User: The target is the invasion associated locus B (IalB) protein from Alphaproteobacteria.

Target sequence: MKNYLTFFIFILILTFATSSYANVEMGKWNFIKEVDYCFIGSAPVETDLPESKQRGITYILVYRINKSKDAIVQIAAGYPYKKDQNVDVTIGNVQFDFYSDDDTAWSNDDNKVIFAMKKGIKLTVKGESSRGTKTTDIYTLKGFTAAYNQLFNDC

Starting minibinder: SLRDALLAIYRGIPKSLSFKQRKDAFFYQARGVDAEDIAEAVEFLRETGDITDSQAFKMIFRAQKRAAQ

Folding the sequences together gives this model.
């Protein structure tokens, strides 16, 4: 039996490492269509990590896989997160706990997060690396709803 | 079969644990199993309703990322 999800996820990971870098920009929500999945993404407009310090690629992505009814939110701070510590995501006055898995963070209720993103102006991520470095990254939500509609209209 | 063993591993993890905890326990017990075999088992877990579509994606993403390291 062909494992449709495995095949596309494997390609997604490889494409993700190269495409997400090239396609996410600060201050914008870009829509990217691949063969079997789509995503929208952005890079932080503000961060408290000094420019002299280095981090890996920092982003927020919202995926739609195989025309699913629901989308999935993923955040990366460019470092491995401290184990067993939630990543704090705040939109307006609403706080969400994201759980980490190595260098990515995920929600247990993507729909509630996305609903808040459609209504909000900015999204703030507070994370701590496995080495103890704390960061606060701010993303604009300007243009998010239009990009999210593309995710469902054009994917 | 390996698939059946992986299904049994996941189904044996206490349902009182969070999805993150269940995923971590599953991957610990499935260390050394390649991503394609994990993804096959995860797809069966999704089809039978043991996990949601979103949870399946997150498990397969982790399996593939582990294989790439």
């Amino acid at each position: 039996m062909k494992n449709y999800l495995t095949f596309f996820i494997f390609i997604l990971i490889l494409t993700f490492a190269t495409s997400s870098y090239a396609n996410v920009e600060m201050g914008k929500w870009n829509f990217i269509k691949e063969v079997d999945y789509c995503f929208i993404g952005s890079a932080p407009v503000e961060t408290d990590l000094p420019e002299s310090k280095q981090r890996g690629i920092t982003y927020i992505l919202v995926y739609r896989i195989n025309k699913s009814k629901d989308a999935i939110v993923q955040i990366a701070a460019g470092y491995p997160y401290k184990k067993d510590q939630n990543v704090d995501v705040t939109i307006g006055n609403v706080q969400f706990d994201f759980y980490s898995d190595d260098d990515t963070a995920w929600s247990n209720d993507d729909n509630k997060v996305i609903f808040a993103m459609k209504k909000g102006i900015k999204l703030t991520v507070k994370g701590e690396s496995s080495r103890g470095t704390k960061t606060t990254d701010i993303y604009t939500l300007k243009g998010f709803t239009a990009a999210y509609n593309q995710l469902f209209n054009d994917c | 079969s390996l698939r059946d063993a992986l299904l049994a591993i996941y189904r044996g993890i206490p349902k009182s644990l969070s999805f993150k905890q269940r995923k971590d326990a599953f991957f610990y017990q499935a260390r050394g199993v390649d991503a394609e075999d994990i993804a096959e088992a995860v797809e069966f877990l999704r089809e039978t309703g043991d996990i949601t579509d979103s949870q399946a994606f997150k498990m397969i993403f982790r399996a593939q990322k582990r294989a790439a390291q």

Model: All structures and outcomes here are model predictions, not experimental results.

User: The first round is Ala5Glu, in the binder's first helix, where alanine makes no lasting contact with the target. What is the expected affinity change?

Model: A decrease. Glutamate finds no partner either, though the binder settles in a shifted position. The contacts don't explain the loss.

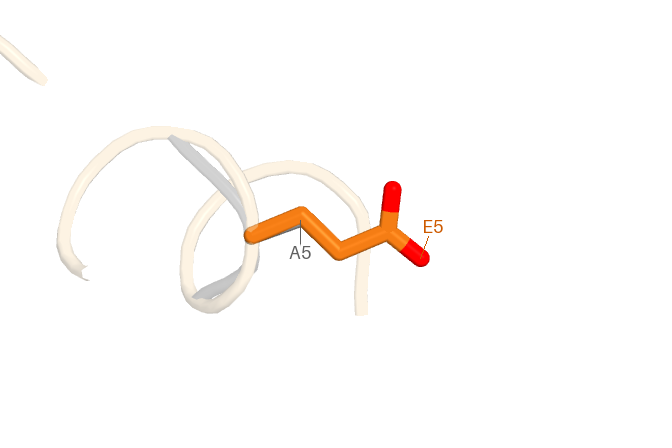
Ala5Glu, with the old binder overlaid on the new pose and the old side chain gray, the new orange and no target residue (otherwise blue) near enough to draw. Throughout, dashed lines are the polar contacts of just the one model drawn; the discussion ignores those that don't recur across predictions.

User: Phe19, in the binder's second helix, grazes the target's Tyr99 and Asn108. After Phe19Gln, is the binder predicted to attach better?

Model: No, less well. Glutamine loses even those light contacts, so an aromatic ring may suit the edge of Tyr99 better than a polar amide does.

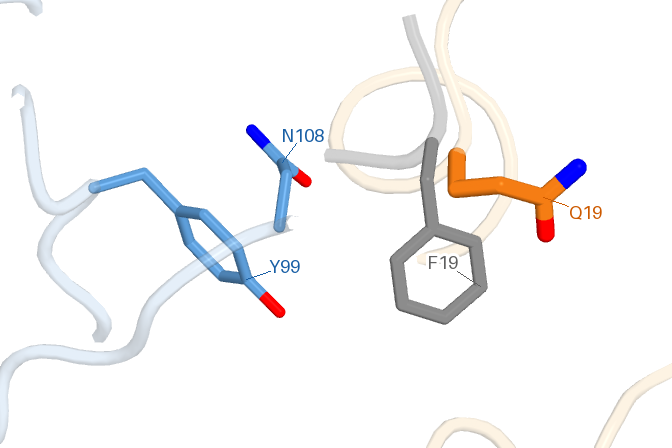
Phe19Gln, with target Tyr99 and Asn108.

User: Phe57, in the binder's fourth helix, nestles among the target's Ile9, Leu12, Tyr63, Ile65, Ile72 and Trp106. What's the predicted binding outcome of Phe57Met?

Model: A large reduction, and the binder can no longer be placed reliably. Methionine is hydrophobic too, but its flexible chain probably cannot fill this pocket as a flat, rigid ring does.

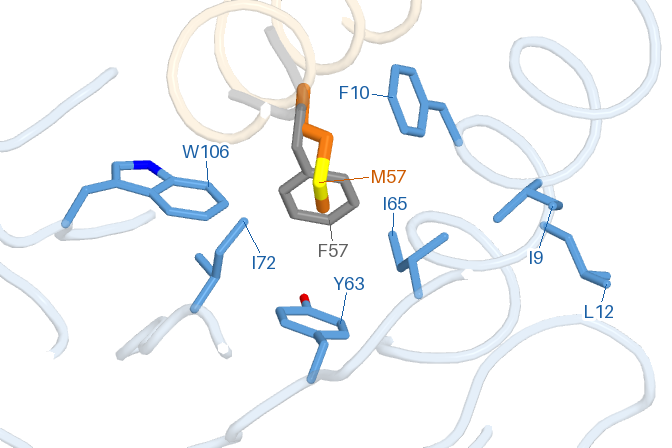
Phe57Met, with target residues including Tyr63, Ile65, Ile72 and Trp106.

User: One turn along, the binder's Phe61 lies against the target's Ile13, Gln74 and Trp106. What affinity change is expected for Phe61Val?

Model: A large decrease, again with no trustworthy pose. Valine is likely too short to cover Trp106, and its branched shape is less comfortable in a helix.

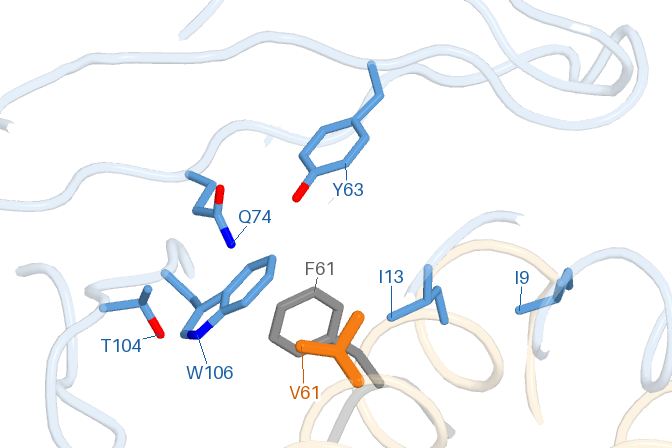
Phe61Val, with target residues including Ile13, Gln74 and Trp106.

User: Next come Lys23Leu and Tyr28Glu, both in the second helix. Lys23 forms a salt bridge with the target's Asp101, while Tyr28 has no regular partner. Is attachment predicted to improve?

Model: Yes, it improves, and this design becomes the template. Leu23 only brushes the target's Tyr99 and Asp101, Glu28 makes no stable contact, and the binder's Phe19 now rests properly against Tyr99. That closer fit may outweigh the lost salt bridge, but neither mutation can be credited alone.

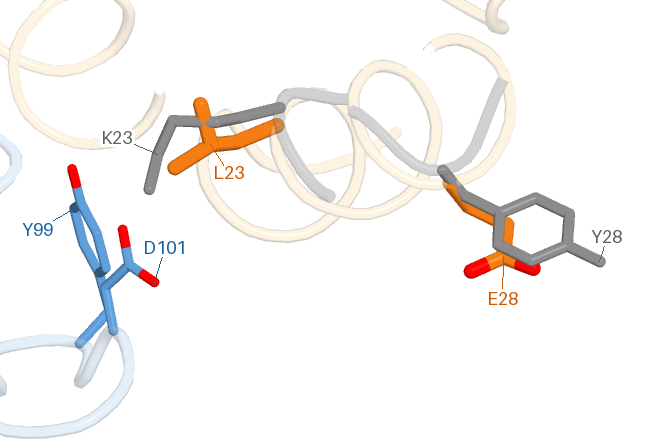
Lys23Leu and Tyr28Glu, with target Tyr99 and Asp101.

User: In this template, Lys20 leans on the target's Tyr99 and hydrogen-bonds to the Ser100 backbone, while the binder's Asp24 sits near the target's like-charged Asp84. What's the predicted binding outcome of Lys20Leu with Asp24Asn?

Model: A reduction. Leu20 keeps the Tyr99 contact but loses the hydrogen bond, and Asn24 has no lasting partner. Any relief from repulsion seems too small to repay the loss of lysine's charged tip, though the two effects aren't separated.

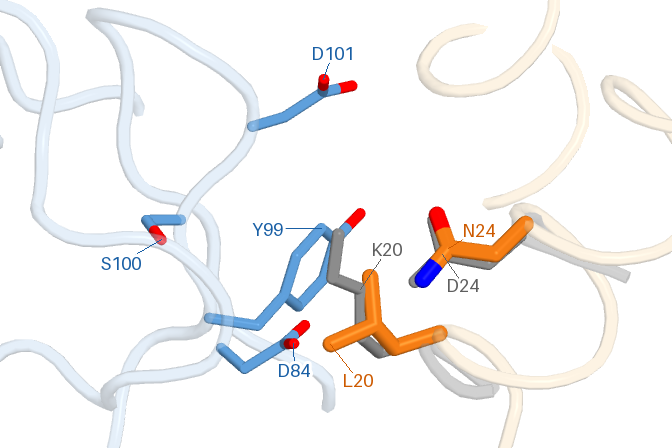
Lys20Leu and Asp24Asn, with target Asp84, Tyr99, Ser100 and Asp101.

User: Arg62, in the binder's fourth helix, presses against the target's Asp101 and forms a salt bridge with it. What is the expected affinity change for Arg62Ser?

Model: An increase, so Ser62 joins the template. Serine hydrogen-bonds to Asp101, and the binder's Lys20 and Arg66 both gain salt bridges to it, although the binder's Asp24 also ends up near that negative charge. The bulky arginine may have been keeping better-placed partners away.

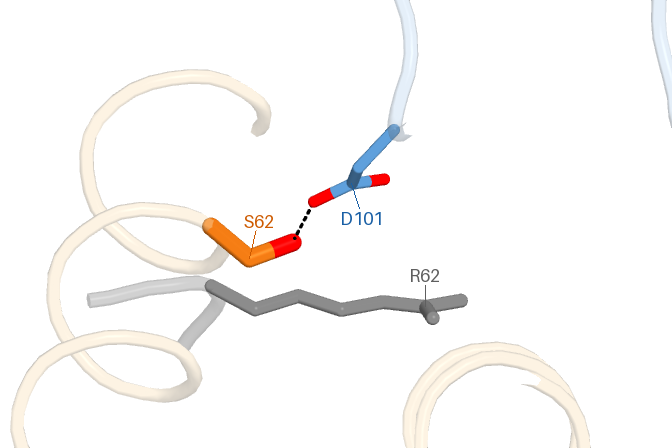
Arg62Ser, with target Asp101.

User: The binder's Phe19 now rests on the target's Tyr99, and Glu43, in its third helix, on the target's Leu5. After Phe19Leu and Glu43Met, is it predicted to attach better?

Model: No, far less well. Leu19 only skims Tyr99 and Asn108, while Met43 meets the target's Tyr4 and Phe7 instead of Leu5. The binder's Ser54 gains a hydrogen bond to the target's Asp110. Losing the ring at 19 plausibly hurts, as it did with glutamine, but Met43 may share the blame.

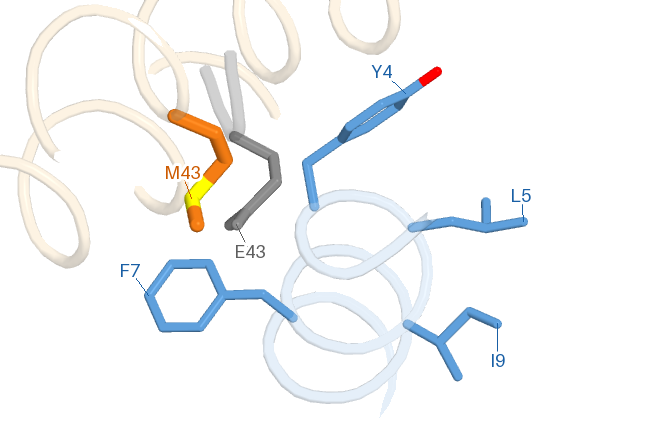
Glu43Met, with target Tyr4, Leu5, Phe7 and Ile9.

User: Lys58, in the binder's fourth helix, lies along the target's Trp106, hydrogen-bonds to the Ser107 backbone and forms a salt bridge with Asp110. What's the predicted binding outcome of Lys58Arg?

Model: A reduction. Arginine keeps the Trp106 and Ser107 contacts and adds packing and a hydrogen bond with Tyr99, but the Asp110 bridge disappears. Positive charge alone seems insufficient here; it has to land in the right place.

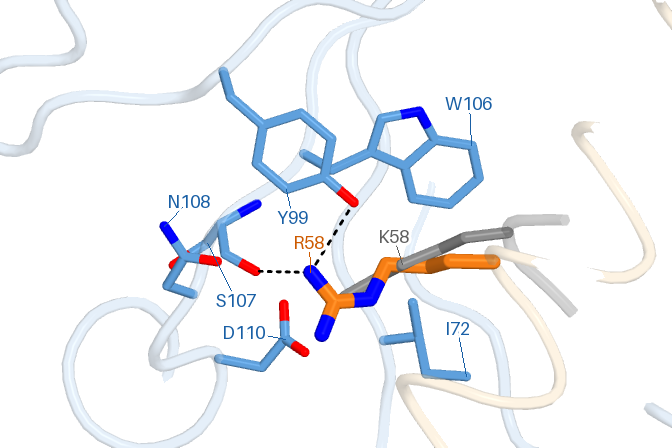
Lys58Arg, with target residues including Tyr99, Trp106, Ser107 and Asp110.

User: Glu36, in the binder's third helix, grazes the target's Phe10, and Phe57 sits among the target's Tyr63, Ile65, Ile72 and Trp106. What affinity change is expected for Glu36Lys with Phe57Ser?

Model: A large decrease. Lys36 settles against Phe10, but Ser57 hardly reaches Ile65 and Ile72 and loses both aromatic neighbors. The emptied hydrophobic pocket is the likeliest cause, given the result with methionine.

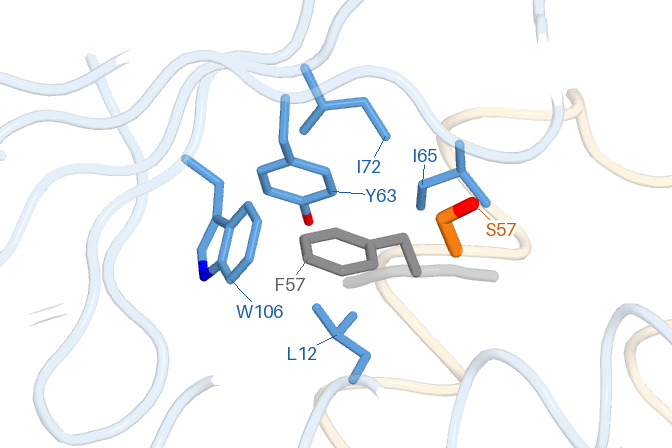
Phe57Ser, with target residues including Tyr63, Ile65, Ile72 and Trp106.

User: The binder's Glu47, in the third helix, has no regular partner, and its Ser54, in the fourth, touches the target's Ile72. Do Glu47Leu and Ser54Met give better predicted attachment?

Model: No, it is weaker. Leu47 remains unengaged, while Met54 spreads over the target's Asp70, Ile72 and Asp110. A larger nonpolar group may crowd those aspartates or shield them from water, though Leu47 could also contribute.

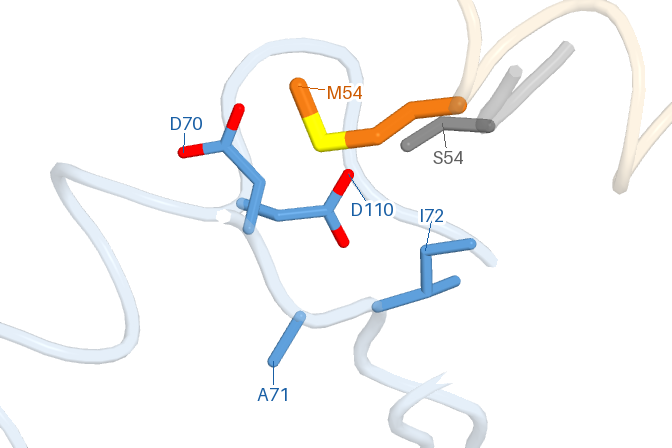
Ser54Met, with target Asp70, Ala71, Ile72 and Asp110.

User: Now Lys58Met with Phe61Tyr. Lys58 engages the target's Trp106, Ser107 and Asp110, and Phe61 covers its Thr104 and Trp106. What's the predicted binding outcome?

Model: A large reduction. Met58 touches Tyr99, Asp101 and Trp106 but loses both polar links. Tyr61 keeps the ring's contacts and adds a hydrogen bond to the target's Gln74. The binder moves, and its Ser54 leaves the target's Ile72. As with arginine at 58, the missing Asp110 bridge is a suspect, but tyrosine's hydroxyl may also disturb the fit.

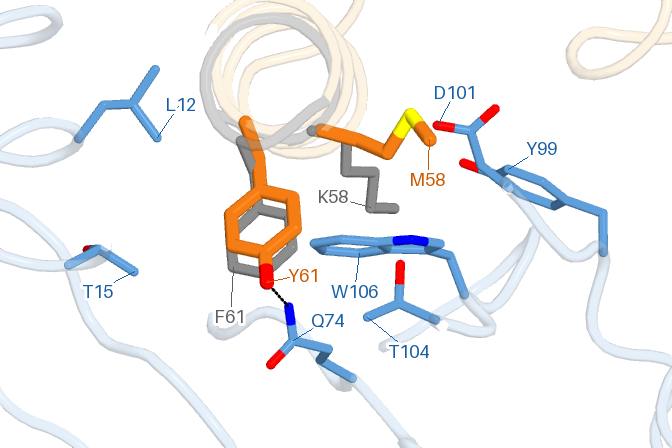
Lys58Met and Phe61Tyr, with target residues including Gln74, Tyr99, Asp101, Thr104 and Trp106.

User: In the binder's third helix, Ala39 brushes the target's Ile9 and Arg46 makes no lasting contact. What is the expected affinity change for Ala39Ser with Arg46Gln?

Model: None to speak of, so the template stays. Ser39 meets the target's Thr6 and Gln46 skims its Leu5. The binder's Phe57 and Phe61 also reach Ile9, and its Ile60 reaches Leu5. Extra contact with this target helix apparently adds little.

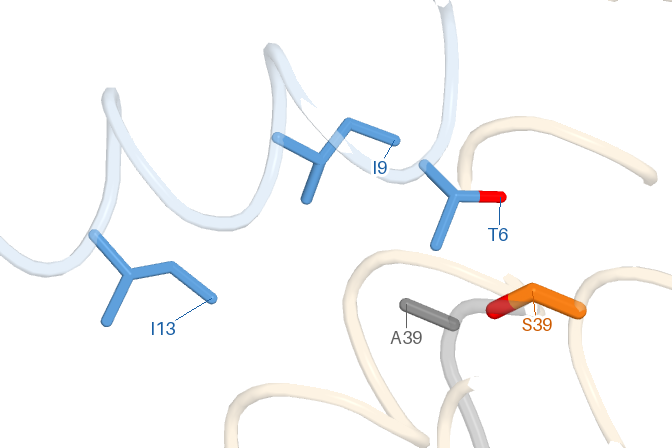
Ala39Ser, with target Thr6, Ile9 and Ile13.

User: What about Phe57His, where the template's phenylalanine contacts the target's Tyr63, Ile65, Ile72 and Trp106? Is the binder predicted to attach better?

Model: No, less well. Histidine stays against Tyr63, Ile65 and Ile72 and hydrogen-bonds to Tyr63, but loses Trp106. The drop is milder than with methionine, on the earlier template, or in the serine pair. That suggests a flat ring helps, and a larger nonpolar one helps more.

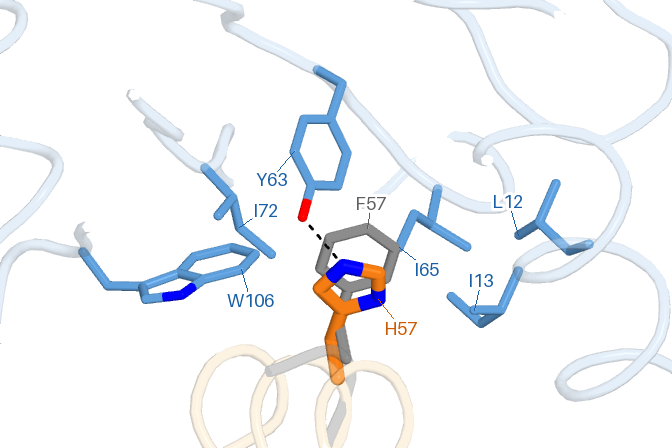
Phe57His, with target residues including Tyr63, Ile65, Ile72 and Trp106.

User: The binder's Lys20 now touches the target's Tyr99, bonds to the Ser100 backbone and pairs with Asp101. What's the predicted binding outcome of Lys20Tyr?

Model: A large reduction. Tyrosine keeps the Tyr99 contact and the backbone hydrogen bond, but cannot form the salt bridge. The binder's Asp24 is no longer near Asp101, yet that doesn't compensate. Together with the leucine variant, this points to a need for positive charge at 20.

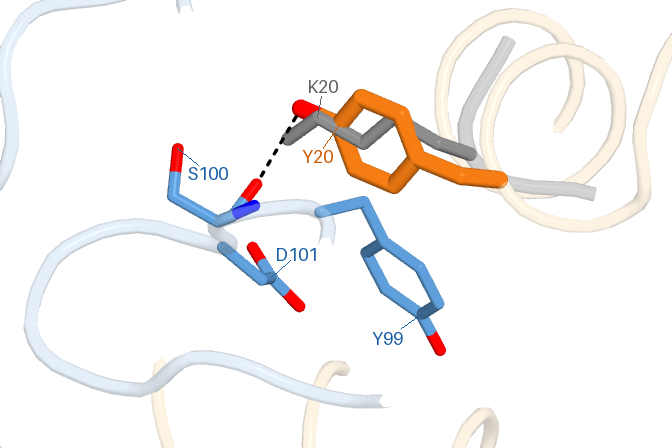
Lys20Tyr, with target Tyr99, Ser100 and Asp101.

User: The binder's Glu36 lightly touches the target's Phe10, and its Lys65, in the fourth helix, forms a salt bridge with Asp103 in a target loop. What affinity change is expected for Glu36Gln with Lys65Arg?

Model: Essentially none, and neither is kept. Gln36 loses the faint contact, while Arg65 preserves the bridge despite a shift in the binder's position. This loop seems to accept either positive side chain.

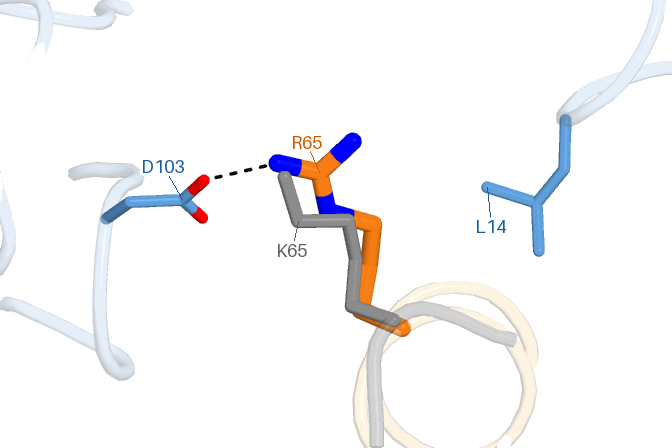
Lys65Arg, with target Leu14 and Asp103.

User: In the binder's fourth helix, Ile60 sits against the target's Ile9 and Ile13, and Arg66 pairs with its Asp101. After Ile60Met and Arg66Glu, is attachment predicted to be better?

Model: No, it is poorer. The binder adopts a different pose, in which neither new residue holds a contact. Reversing the charge beside Asp101 is a plausible cause, though this round cannot separate the two mutations.

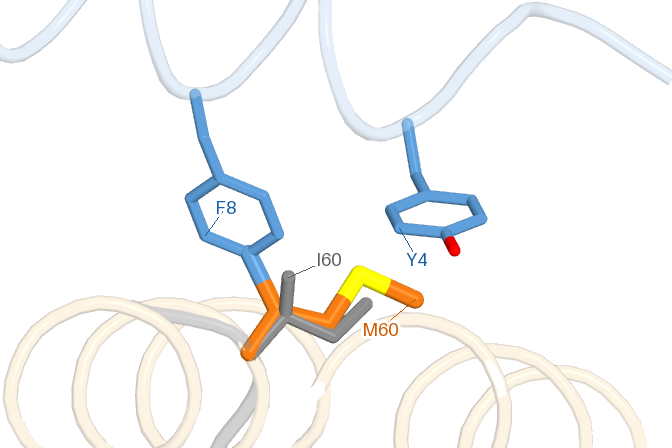
Ile60Met, with the old binder overlaid on the new pose and target Tyr4 and Phe8.

User: Now Ile60Met with Glu47Val. In the template, Ile60 touches the target's Ile9 and Ile13, and Glu47 has no partner. What's the predicted binding outcome?

Model: No meaningful shift, so the template stands. Val47 stays unengaged and Met60 only grazes the target's Phe10. Isoleucine's contacts appear dispensable, which makes Arg66Glu the likelier source of the previous loss, without proving it.

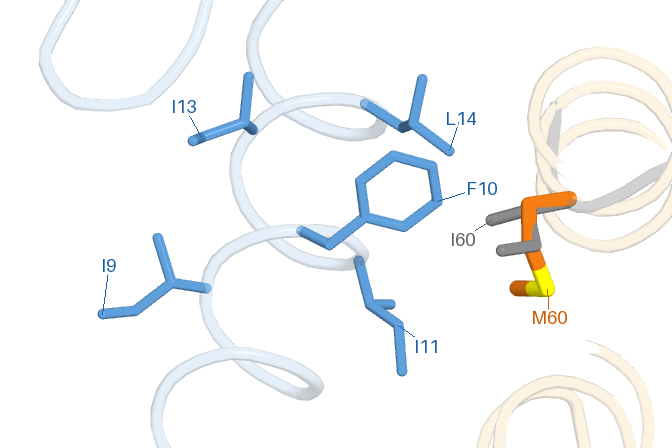
Ile60Met, with target residues including Ile9, Phe10 and Ile13.

User: Which design comes out best overall?

Model: The template carrying Lys23Leu, Tyr28Glu and Arg62Ser. It is predicted to bind far better than the starting design, and its interface is modelled with confidence.

Final sequence: SLRDALLAIYRGIPKSLSFKQRLDAFFEQARGVDAEDIAEAVEFLRETGDITDSQAFKMIFSAQKRAAQ

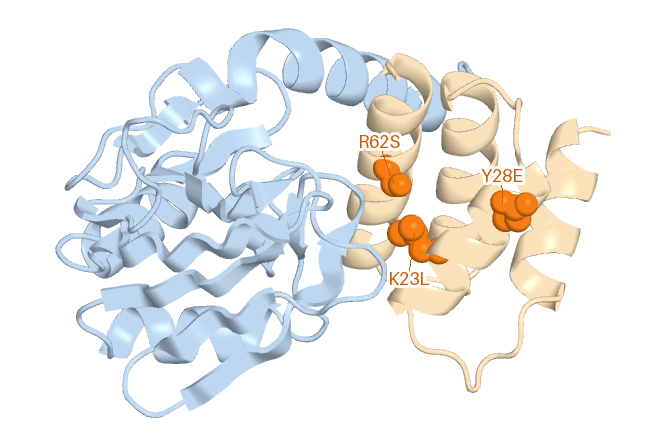
The final complex, with the target pale blue, the binder pale orange and the side chains that differ from the start as orange spheres.

User: So what does this target want from a binder?

Model: The predictions favor an aromatic core on the binder's fourth helix: Phe57 in the pocket formed by the target's Tyr63, Ile65, Ile72 and Trp106, and Phe61 over its Thr104 and Trp106. On the second helix, they favor Phe19 against the target's Tyr99.

Around that core, they favor well-placed positive charges facing the target's aspartates: Lys58 for Asp110, Lys20 and probably Arg66 for Asp101, and lysine or arginine at 65 for Asp103. A small serine at 62 appears to leave room for the Asp101 network. Leu23 and Glu28 are favored as a pair, and position 54 is probably best kept small. Binder positions 39, 46 and 60 look more forgiving.

The predictions argue against shrinking the phenylalanines or making them polar, removing the charge at 20, or replacing Lys58, even with arginine. They also caution against adding contacts for their own sake, since several variants gain partners without any gain in predicted affinity.